# Substitutions in an antibody Fv against a bacterial DUF523 domain-containing protein

Target, a bacterial DUF523 domain-containing protein: MMVLISACLLGIRCRYDNKILKLEPSQKKIINNLIKHEVLIPVCPEQLGGLPTPRSPAKIIKNKVMNEQGIDVTQNFKNGAVQIVKLAKIFKIKTVYLKNSSPSCGKSGITTKNLRKLPVKIYHI

Starting Fv, numbered sequentially along each chain (H: heavy, L: light; unprefixed residues are the target's): VH: QVQLVESGGGVVQPGRSLRLSCAASGFTFSSYPMHWVRQTPDRGLEWVAIIEQNPSRKFYADSVKGRFTISRDNYKNTLYLQMNSLRAEDTAVYFCARDPSVFRSKKDKEYWGQGTLVTVSS VL: DIQMTQSPSTLSASVGDRVTITCRASQSDPDFFAWYQQKPGKAPKLLIYKASTLYTGVPSRFSGSGSGTEFTLTISGLQPDDFVTYYCLQLLIPRTFGQGTKVEIK

Backbone model:
Amino acid sequence: MMVLISACLLGIRCRYDNKILKLEPSQKKIINNLIKHEVLIPVCPEQLGGLPTPRSPAKIIKNKVMNEQGIDVTQNFKNGAVQIVKLAKIFKIKTVYLKNSSPSCGKSGITTKNLRKLPVKIYHI
Amino acid sequence: QVQLVESGGGVVQPGRSLRLSCAASGFTFSSYPMHWVRQTPDRGLEWVAIIEQNPSRKFYADSVKGRFTISRDNYKNTLYLQMNSLRAEDTAVYFCARDPSVFRSKKDKEYWGQGTLVTVSS
Amino acid sequence: DIQMTQSPSTLSASVGDRVTITCRASQSDPDFFAWYQQKPGKAPKLLIYKASTLYTGVPSRFSGSGSGTEFTLTISGLQPDDFVTYYCLQLLIPRTFGQGTKVEIK
């Protein structure tokens, strides 16, 4: 079965700081099991939305996504979320694993909000 | 200790070019976005430009777009401002600054250089 | 661009007075807002950030308030060193300063 996963959880250099994410033991167990049993499609919504790596970190503030320099990156985040939804539809995705604590992939993130419009199960890890 | 030292100011004729430098020390330069801010007695402070840690990400005030270019050399710990097609209204003291983020914590510190004077006159 | 209107341009006061400086933004700001003090011949010094948070080492007689489009700096009990110029700054890119308020001794 095909599963969408935040690319940084697989060690891909797509984080805002250009660092490889250090996984906790519980995260490693989940990801190793997914690698063994599923076909993984790695995605980074912020890169798909046109933001580079590295980039300034961002936060959701009111109705907008602002980076630490005071630049509005809301449209970049929305565009990335649209691409993730498109991928989920093309590959008939039923399960998505997203990095927690992120303005795109977190529980309140822009990508999460858009994915909730689909019949998909979302895990934040 | 953190230091920011501007240089390259001077007197130039309208339409000419000038390049300002800002030498940084006492911190990991490549980890911080950097700004240029200018000041005149009659117009006060005016933000000019920012360059992010990724040198390809640059943003300008409308008053300087298309004429000024901000750049950085992370190996030399130096910030630059290339000023082309200079006008009389560009006459100002130019400061470089390491501003804290808008998400600022109590531990973030703000640093400014001493400023360098640019005079554009015939 | 967010335009800032700072008032008054000049303020006459005596040592010990309480004074208030106001900035109005042309658009709502998510409290990414700062106040600066500047002495002649020196770089600006940060006083207040996030609209109301005092910067490290700044005396408690300085305070900031406001949200949305109206922001205020208050100086309670003016001291001799406070008779200088003050600027507000909104920090969304492109950043914009207020026009400045010169506080003069009466």

All structures are computed, and every effect on binding is judged from those models rather than measured.

## H:S101K

With H:S101K on the binder, predicted affinity increases greatly over the starting design. In CDR-H3, the serine rests against Glu68, whereas the lysine only grazes Glu68 and Gln69. H:Phe103 leaves Asn67, but H:Asp99 meets Gln69, L:Phe32 reaches Glu68, and L:Asp31 forms a salt bridge with Lys59. The gain may reflect this wider adjustment, along with a positive charge near Glu68. The variant becomes the template, the best design so far, on which further substitutions are made.

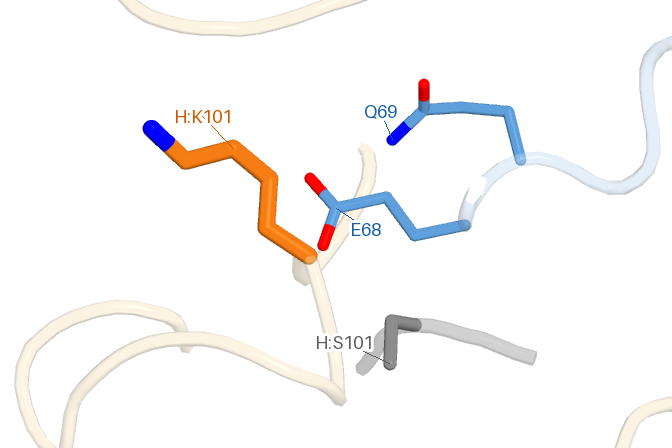
H:S101K beside Glu68 and Gln69, with the old side chain in gray, the new one in orange and target residues in blue. In every panel, a dashed line is a polar contact in that particular model; the text follows the consensus of the predictions, so the two can differ.

## H:I50L+H:F103V

The H:I50L+H:F103V change severely hurts predicted binding. In the template, H:Ile50 of CDR-H2 lies against Gln69 and Ile71, and H:Phe103 of CDR-H3 against Glu68. The variant cannot be placed reliably on the target, so its contacts are unknown. Altered branching at H:50 or the missing ring at H:103 could be responsible, and neither substitution is kept.

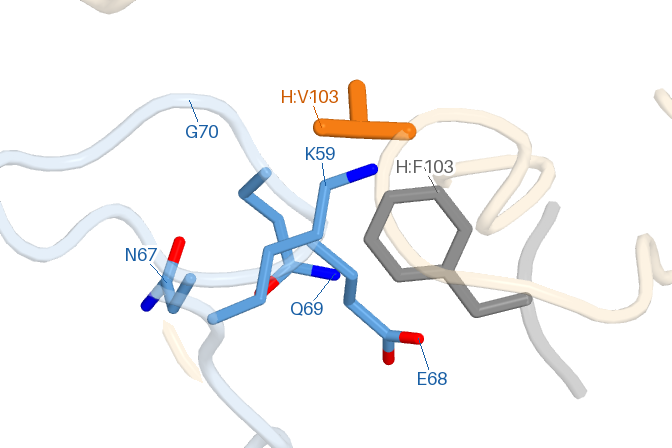
H:F103V near Lys59 and Asn67 through Gly70, with the variant laid onto the template's pose.

## L:S28E+L:F32Y

The L:S28E+L:F32Y variant shows far poorer predicted binding. Both positions lie in CDR-L1, where L:Ser28 skims Lys62 and L:Phe32 sits against Ile61, Met66, Glu68 and Gly70. Again, no dependable binding arrangement emerges. A tyrosine hydroxyl may be hard to accommodate on this partly hydrophobic patch, although the glutamate could also contribute. The template stands.

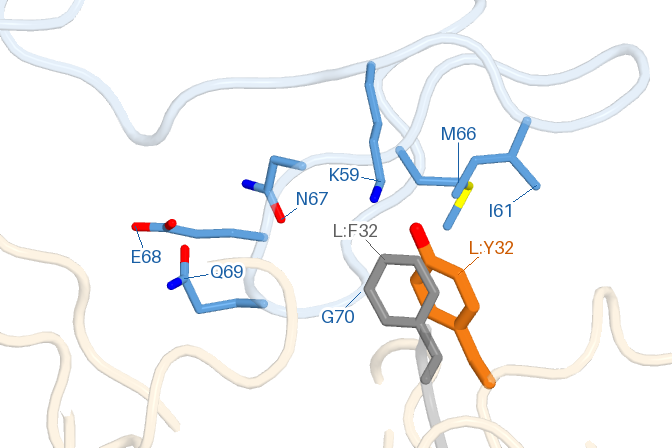
L:F32Y with Lys59, Ile61 and Met66 through Gly70.

## L:S28A+L:R95G

With L:S28A+L:R95G, the binder is predicted to hold the target less firmly. L:Ser28 and L:Arg95 (CDR-L3) make only light contact, with Lys62 and Gln69 respectively, and neither replacement consistently reaches the target. Glycine removes a long hydrogen-bond donor and may loosen the loop, but its effect cannot be separated from that of the alanine. The pair is dropped.

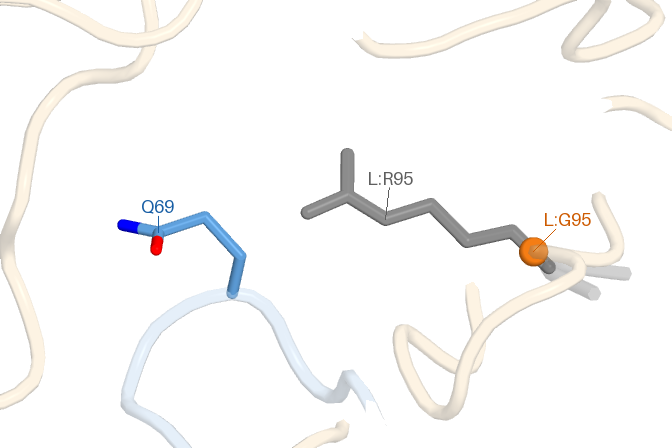
L:R95G beside Gln69.

## H:R104A+L:F32Q

With H:R104A+L:F32Q, the modelled binder appears to bind the target much less tightly. H:Arg104 in CDR-H3 spans Tyr16, Pro57 and Glu68, of which alanine retains only Glu68. Glutamine at L:32 gives up all of the phenylalanine's contacts. The binder shifts on the target and loses the L:Asp31 salt bridge, despite new hydrogen bonds from H:Gln53 to Ser56 and between H:Phe103 and Lys59 through the backbone. Removing two large contact surfaces probably explains the decline, and both original residues stay.

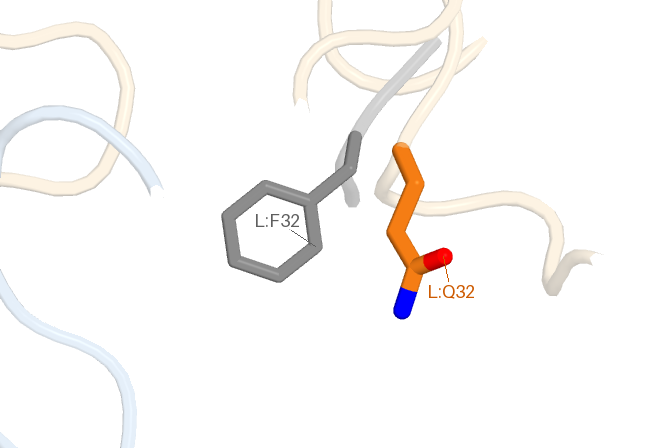
L:F32Q, with the template laid onto the variant's pose and no target residue close enough to draw.

## L:L91N

With L:L91N on the binder, predicted affinity decreases relative to the template. Leucine and asparagine at this CDR-L3 position both just brush Gln69 and Gly70. The Lys59 salt bridge and the contact of L:Phe32 with Glu68 disappear, while H:Lys101, H:Phe103 and L:Leu92 gain contacts with Glu68, Asn67 and Gly70 respectively. The effect therefore seems indirect, and asparagine is not adopted.

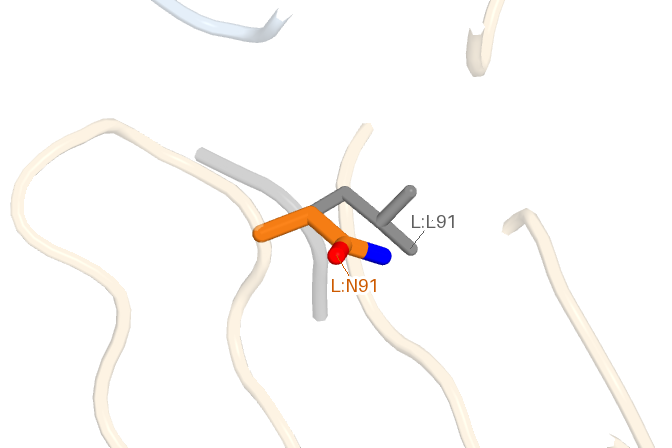
L:L91N, with no target residue close enough to draw.

## L:L91K

The L:L91K change helps predicted binding. Lysine is as marginal to Gln69 and Gly70 as leucine, so its own contacts do not explain the result. Gln69 loses its hydrogen bond and packing with H:Asp99 and bonds to H:His35 instead, while H:Gln53 gains Arg55 and H:Phe103 gains Ala58. Lysine's long, charged side chain may support the neighbouring loops in a way that the short asparagine cannot. This variant becomes the template.

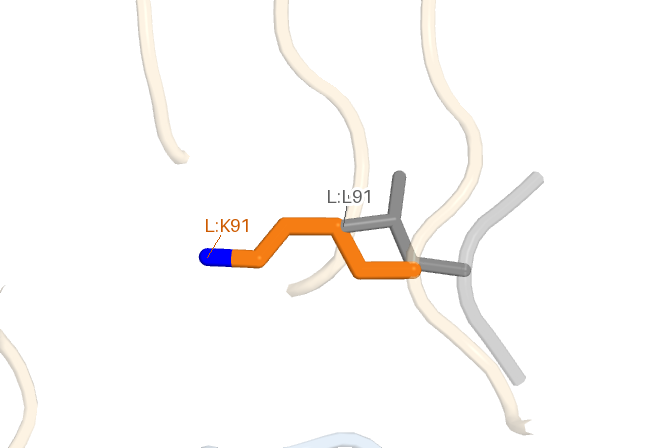
L:L91K, with no target residue close enough to draw.

## H:F103E

The H:F103E variant shows poorer predicted binding. The phenylalanine covers Pro57, Ala58, Lys59, Asn67 and Glu68, with a backbone hydrogen bond to Glu68; glutamate keeps only a faint contact with Glu68. The hydrogen bonds from H:His35 to Gln69 and from L:Arg95 to the Gln69 backbone also vanish. This site seems to suit a broad nonpolar ring better than a carboxylate, which Glu68 could repel. Phenylalanine is retained.

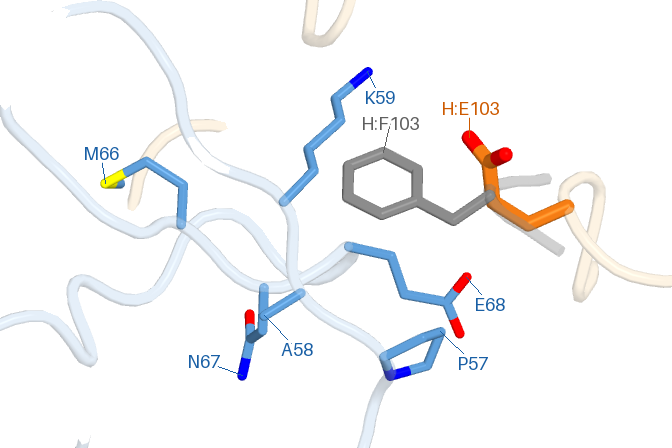
H:F103E among Pro57, Ala58, Lys59, Met66, Asn67 and Glu68.

## H:P33L+H:P100A

With H:P33L+H:P100A, the binder is predicted to hold the target far less firmly. Leucine preserves the contact of H:Pro33 (CDR-H1) with Gln69, and alanine comes just within reach of Gln69, where H:Pro100 (CDR-H3) has no regular partner. However, H:Glu52 loses its hydrogen bond to Asn67, and H:Arg57 leaves Pro52. Proline restricts the backbone, so either replacement could disturb loop shape. The template is unchanged.

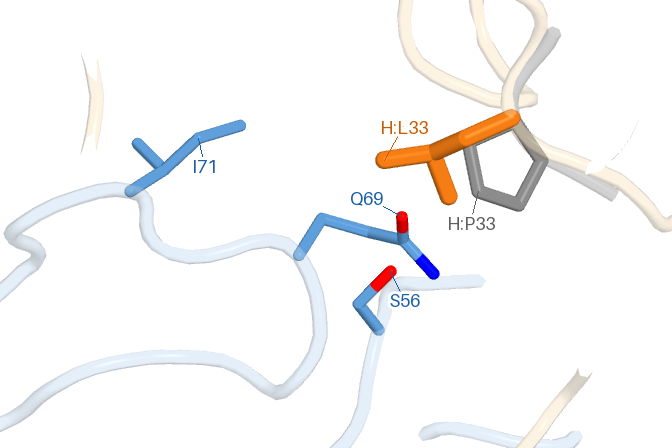
H:P33L with Ser56, Gln69 and Ile71.

## L:F32W

With L:F32W, the modelled binder appears to bind the target less tightly. Tryptophan meets the same residues as phenylalanine: Ile61, Met66, Asn67, Glu68 and Gly70. H:Arg104 gains a hydrogen bond to Tyr16, but the adjacent L:Asp31 loses its salt bridge. The larger ring finds no new partners and may fit the patch less well, so phenylalanine stays.

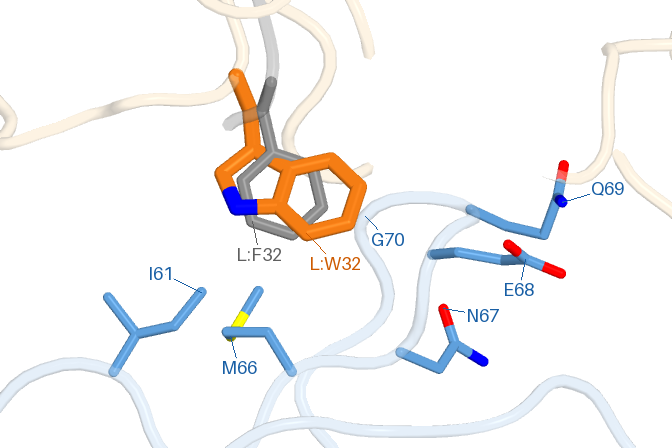
L:F32W against Ile61 and Met66 through Gly70.

## L:D29R

With L:D29R on the binder, predicted affinity roughly matches that of the template. The CDR-L1 aspartate only grazes Ile61, and arginine makes no lasting contact, which suggests a tolerant edge position. The salt bridge between L:Asp31 and Lys59 is lost here too, so its loss alone is unlikely to explain the earlier declines. The substitution is not carried forward.

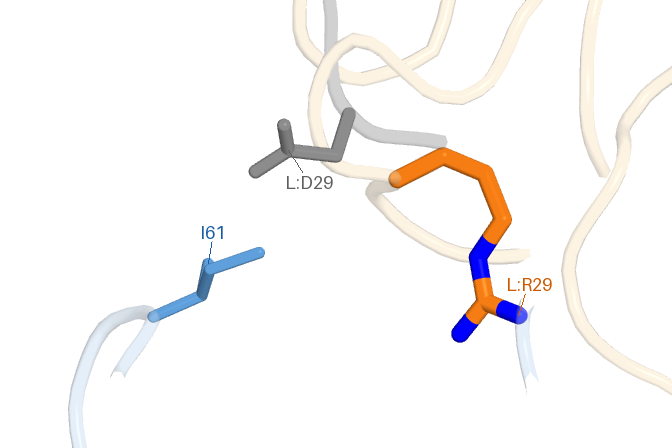
L:D29R beside Ile61.

## H:I50T+H:D99Q

The H:I50T+H:D99Q change badly hurts predicted binding. H:Ile50 rests on Gln69 and H:Asp99, in CDR-H3, lightly touches it, but neither replacement keeps hold of the target. H:Glu52 trades Ile71 for Gln69 and a hydrogen bond to Ser56, and L:Leu92 gains Gly70, while H:Gln53 leaves Arg55 and L:Phe32 leaves Asn67. The smaller, polar threonine may leave Gln69 poorly enclosed, though the two effects are not separated. Neither substitution is kept.

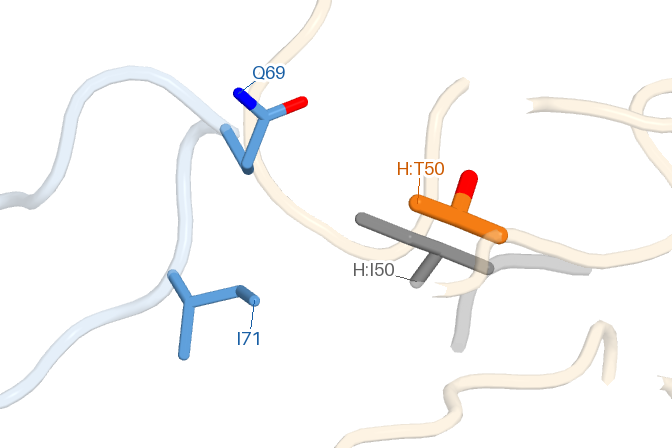
H:I50T with Gln69 and Ile71.

## H:D99T+H:R104F

The H:D99T+H:R104F variant shows poorer predicted binding. Threonine turns the aspartate's slight contact with Gln69 into a hydrogen bond, but phenylalanine abandons the arginine's contacts with Tyr16 and Pro57. L:Arg95 also loses its bond to the Gln69 backbone, and L:Phe32 parts from Asn67. A rigid ring may lack the reach of arginine, and the new bond apparently does not offset the losses. The template stands.

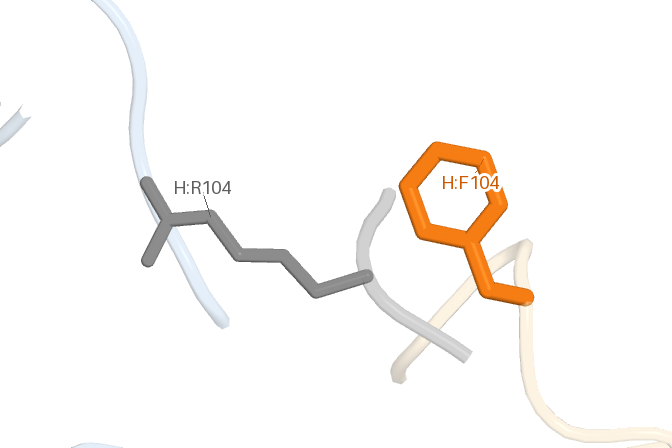
H:R104F, with the template laid onto the variant's pose and no target residue close enough to draw.

## L:D31E+L:I93V

With L:D31E+L:I93V, the binder is predicted to hold the target more firmly. Glutamate, one methylene longer than aspartate, keeps the salt bridge from CDR-L1 to Lys59 and adds contact with Ile61. In CDR-L3, valine preserves the isoleucine's backbone-to-backbone hydrogen bond with Gly70 and its packing against Gly70 and Ile71. H:Ile50 gains Ile71, while L:Phe32 loses Asn67. Either conservative substitution may refine the fit, and both enter the template.

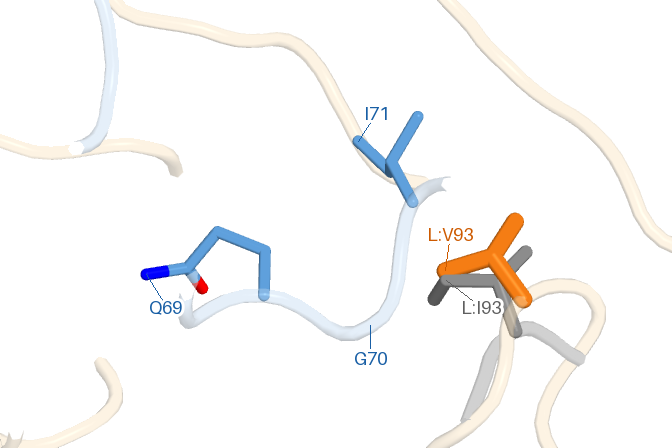
L:I93V with Gln69, Gly70 and Ile71.

## H:Q53A

With H:Q53A, the modelled binder appears to bind the target less tightly. The CDR-H2 glutamine lies along Pro54 and Arg55 and hydrogen-bonds to Ser56, and alanine maintains none of these contacts. The bonds from H:His35 to Gln69 and from H:Glu52 to Asn67 also break. Glutamine's length and amide probably anchor this side of the interface, and it is retained.

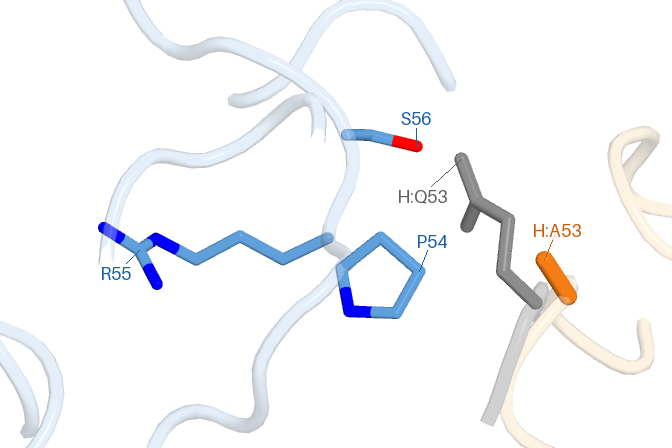
H:Q53A beside Pro54, Arg55 and Ser56.

## H:P33N

With H:P33N on the binder, predicted affinity decreases sharply. Asparagine keeps the proline's contact with Gln69 and adds a hydrogen bond to it, but H:His35 loses its own bond to Gln69 and H:Gln53 leaves Arg55. As with leucine here, touching Gln69 is not enough, which suggests that proline's compact, rigid ring helps position its neighbours. Proline stays.

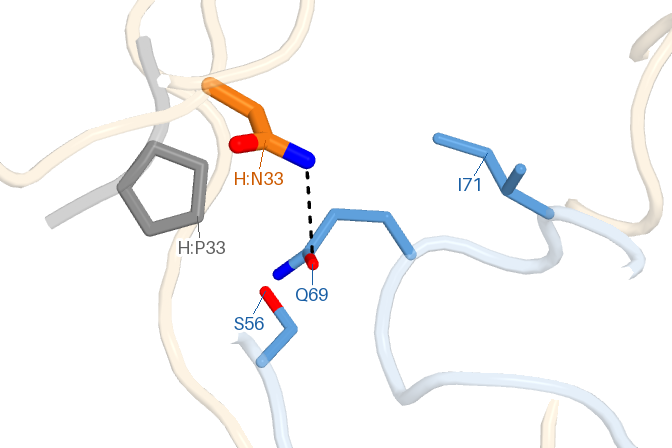
H:P33N with Ser56, Gln69 and Ile71.

## H:D99W+L:L92I

The H:D99W+L:L92I change hurts predicted binding. Despite its size, tryptophan loses the aspartate's slight contact with Gln69. In CDR-L3, isoleucine settles against Met66, where leucine only skims Met66 and Gly70. H:Val102 gains packing with Glu68, but H:Ile50 loses Ile71. The bulky indole may disturb CDR-H3, although the contacts do not clearly account for the result. The pair is not adopted.

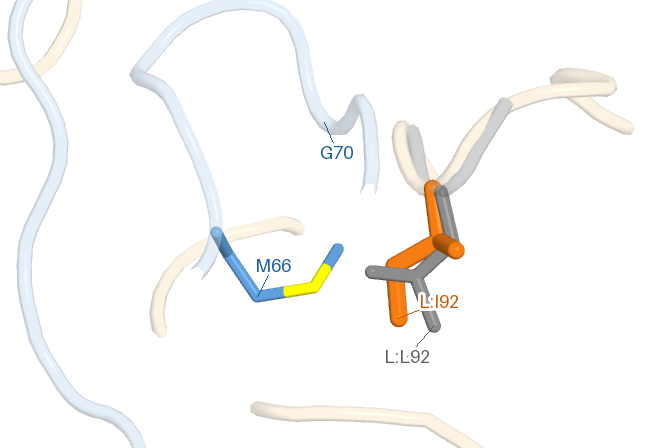
L:L92I with Met66 and Gly70.

## The best design

The best design carries H:S101K+L:D31E+L:L91K+L:I93V. It is predicted to bind far better than the starting Fv, and its interface is modelled with confidence.

Final sequence: VH: QVQLVESGGGVVQPGRSLRLSCAASGFTFSSYPMHWVRQTPDRGLEWVAIIEQNPSRKFYADSVKGRFTISRDNYKNTLYLQMNSLRAEDTAVYFCARDPKVFRSKKDKEYWGQGTLVTVSS VL: DIQMTQSPSTLSASVGDRVTITCRASQSDPEFFAWYQQKPGKAPKLLIYKASTLYTGVPSRFSGSGSGTEFTLTISGLQPDDFVTYYCLQKLVPRTFGQGTKVEIK

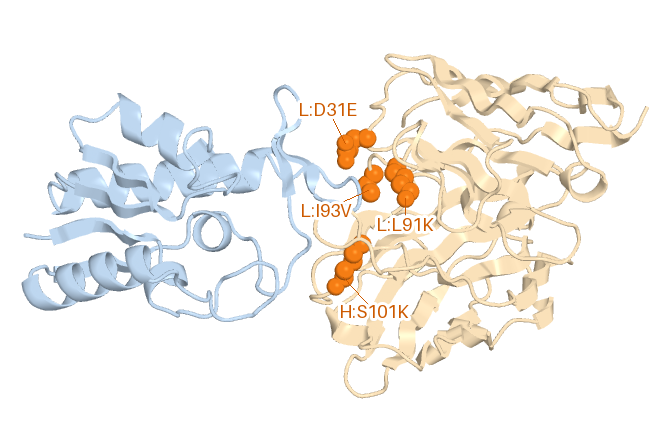
The whole final complex, with the target in pale blue, the binder in pale orange and the side chains that differ from the start as orange spheres.

## What the predictions favor

The interface centres on the target segment from Met66 to Ile71. Gln69 is enclosed by H:Pro33 and H:Ile50, with hydrogen bonds from H:His35 and, to its backbone, from L:Arg95. H:Val102 and H:Phe103 make backbone hydrogen bonds with Glu68, and H:Glu52 bonds to Asn67. A branched aliphatic residue at L:93 pairs with the Gly70 backbone and joins H:Ile50 and H:Phe59 against Ile71.

The predictions favor two phenylalanines flanking this segment, H:Phe103 over Pro57 to Lys59 and L:Phe32 over Ile61 and Met66. They also favor proline at H:33, glutamine at H:53 to reach Ser56, and lysine at H:101 and L:91, where the benefit seems largely indirect. The evidence for isoleucine at H:50, arginine at H:104 and L:95, and the L:Glu31 and L:Val93 combination comes only from paired substitutions. L:29 tolerates charge reversal in the template tested, although its aspartate pairs with Lys62 in the final model.

The models argue against an acid at H:103, a larger ring at L:32, a short amide at L:91, truncation at H:53 and replacement of H:Pro33. Every variant that alters H:Asp99 also fares worse, though each carries a second substitution. An added hydrogen bond to Gln69 brings no predicted gain when the existing bonds around it are disrupted.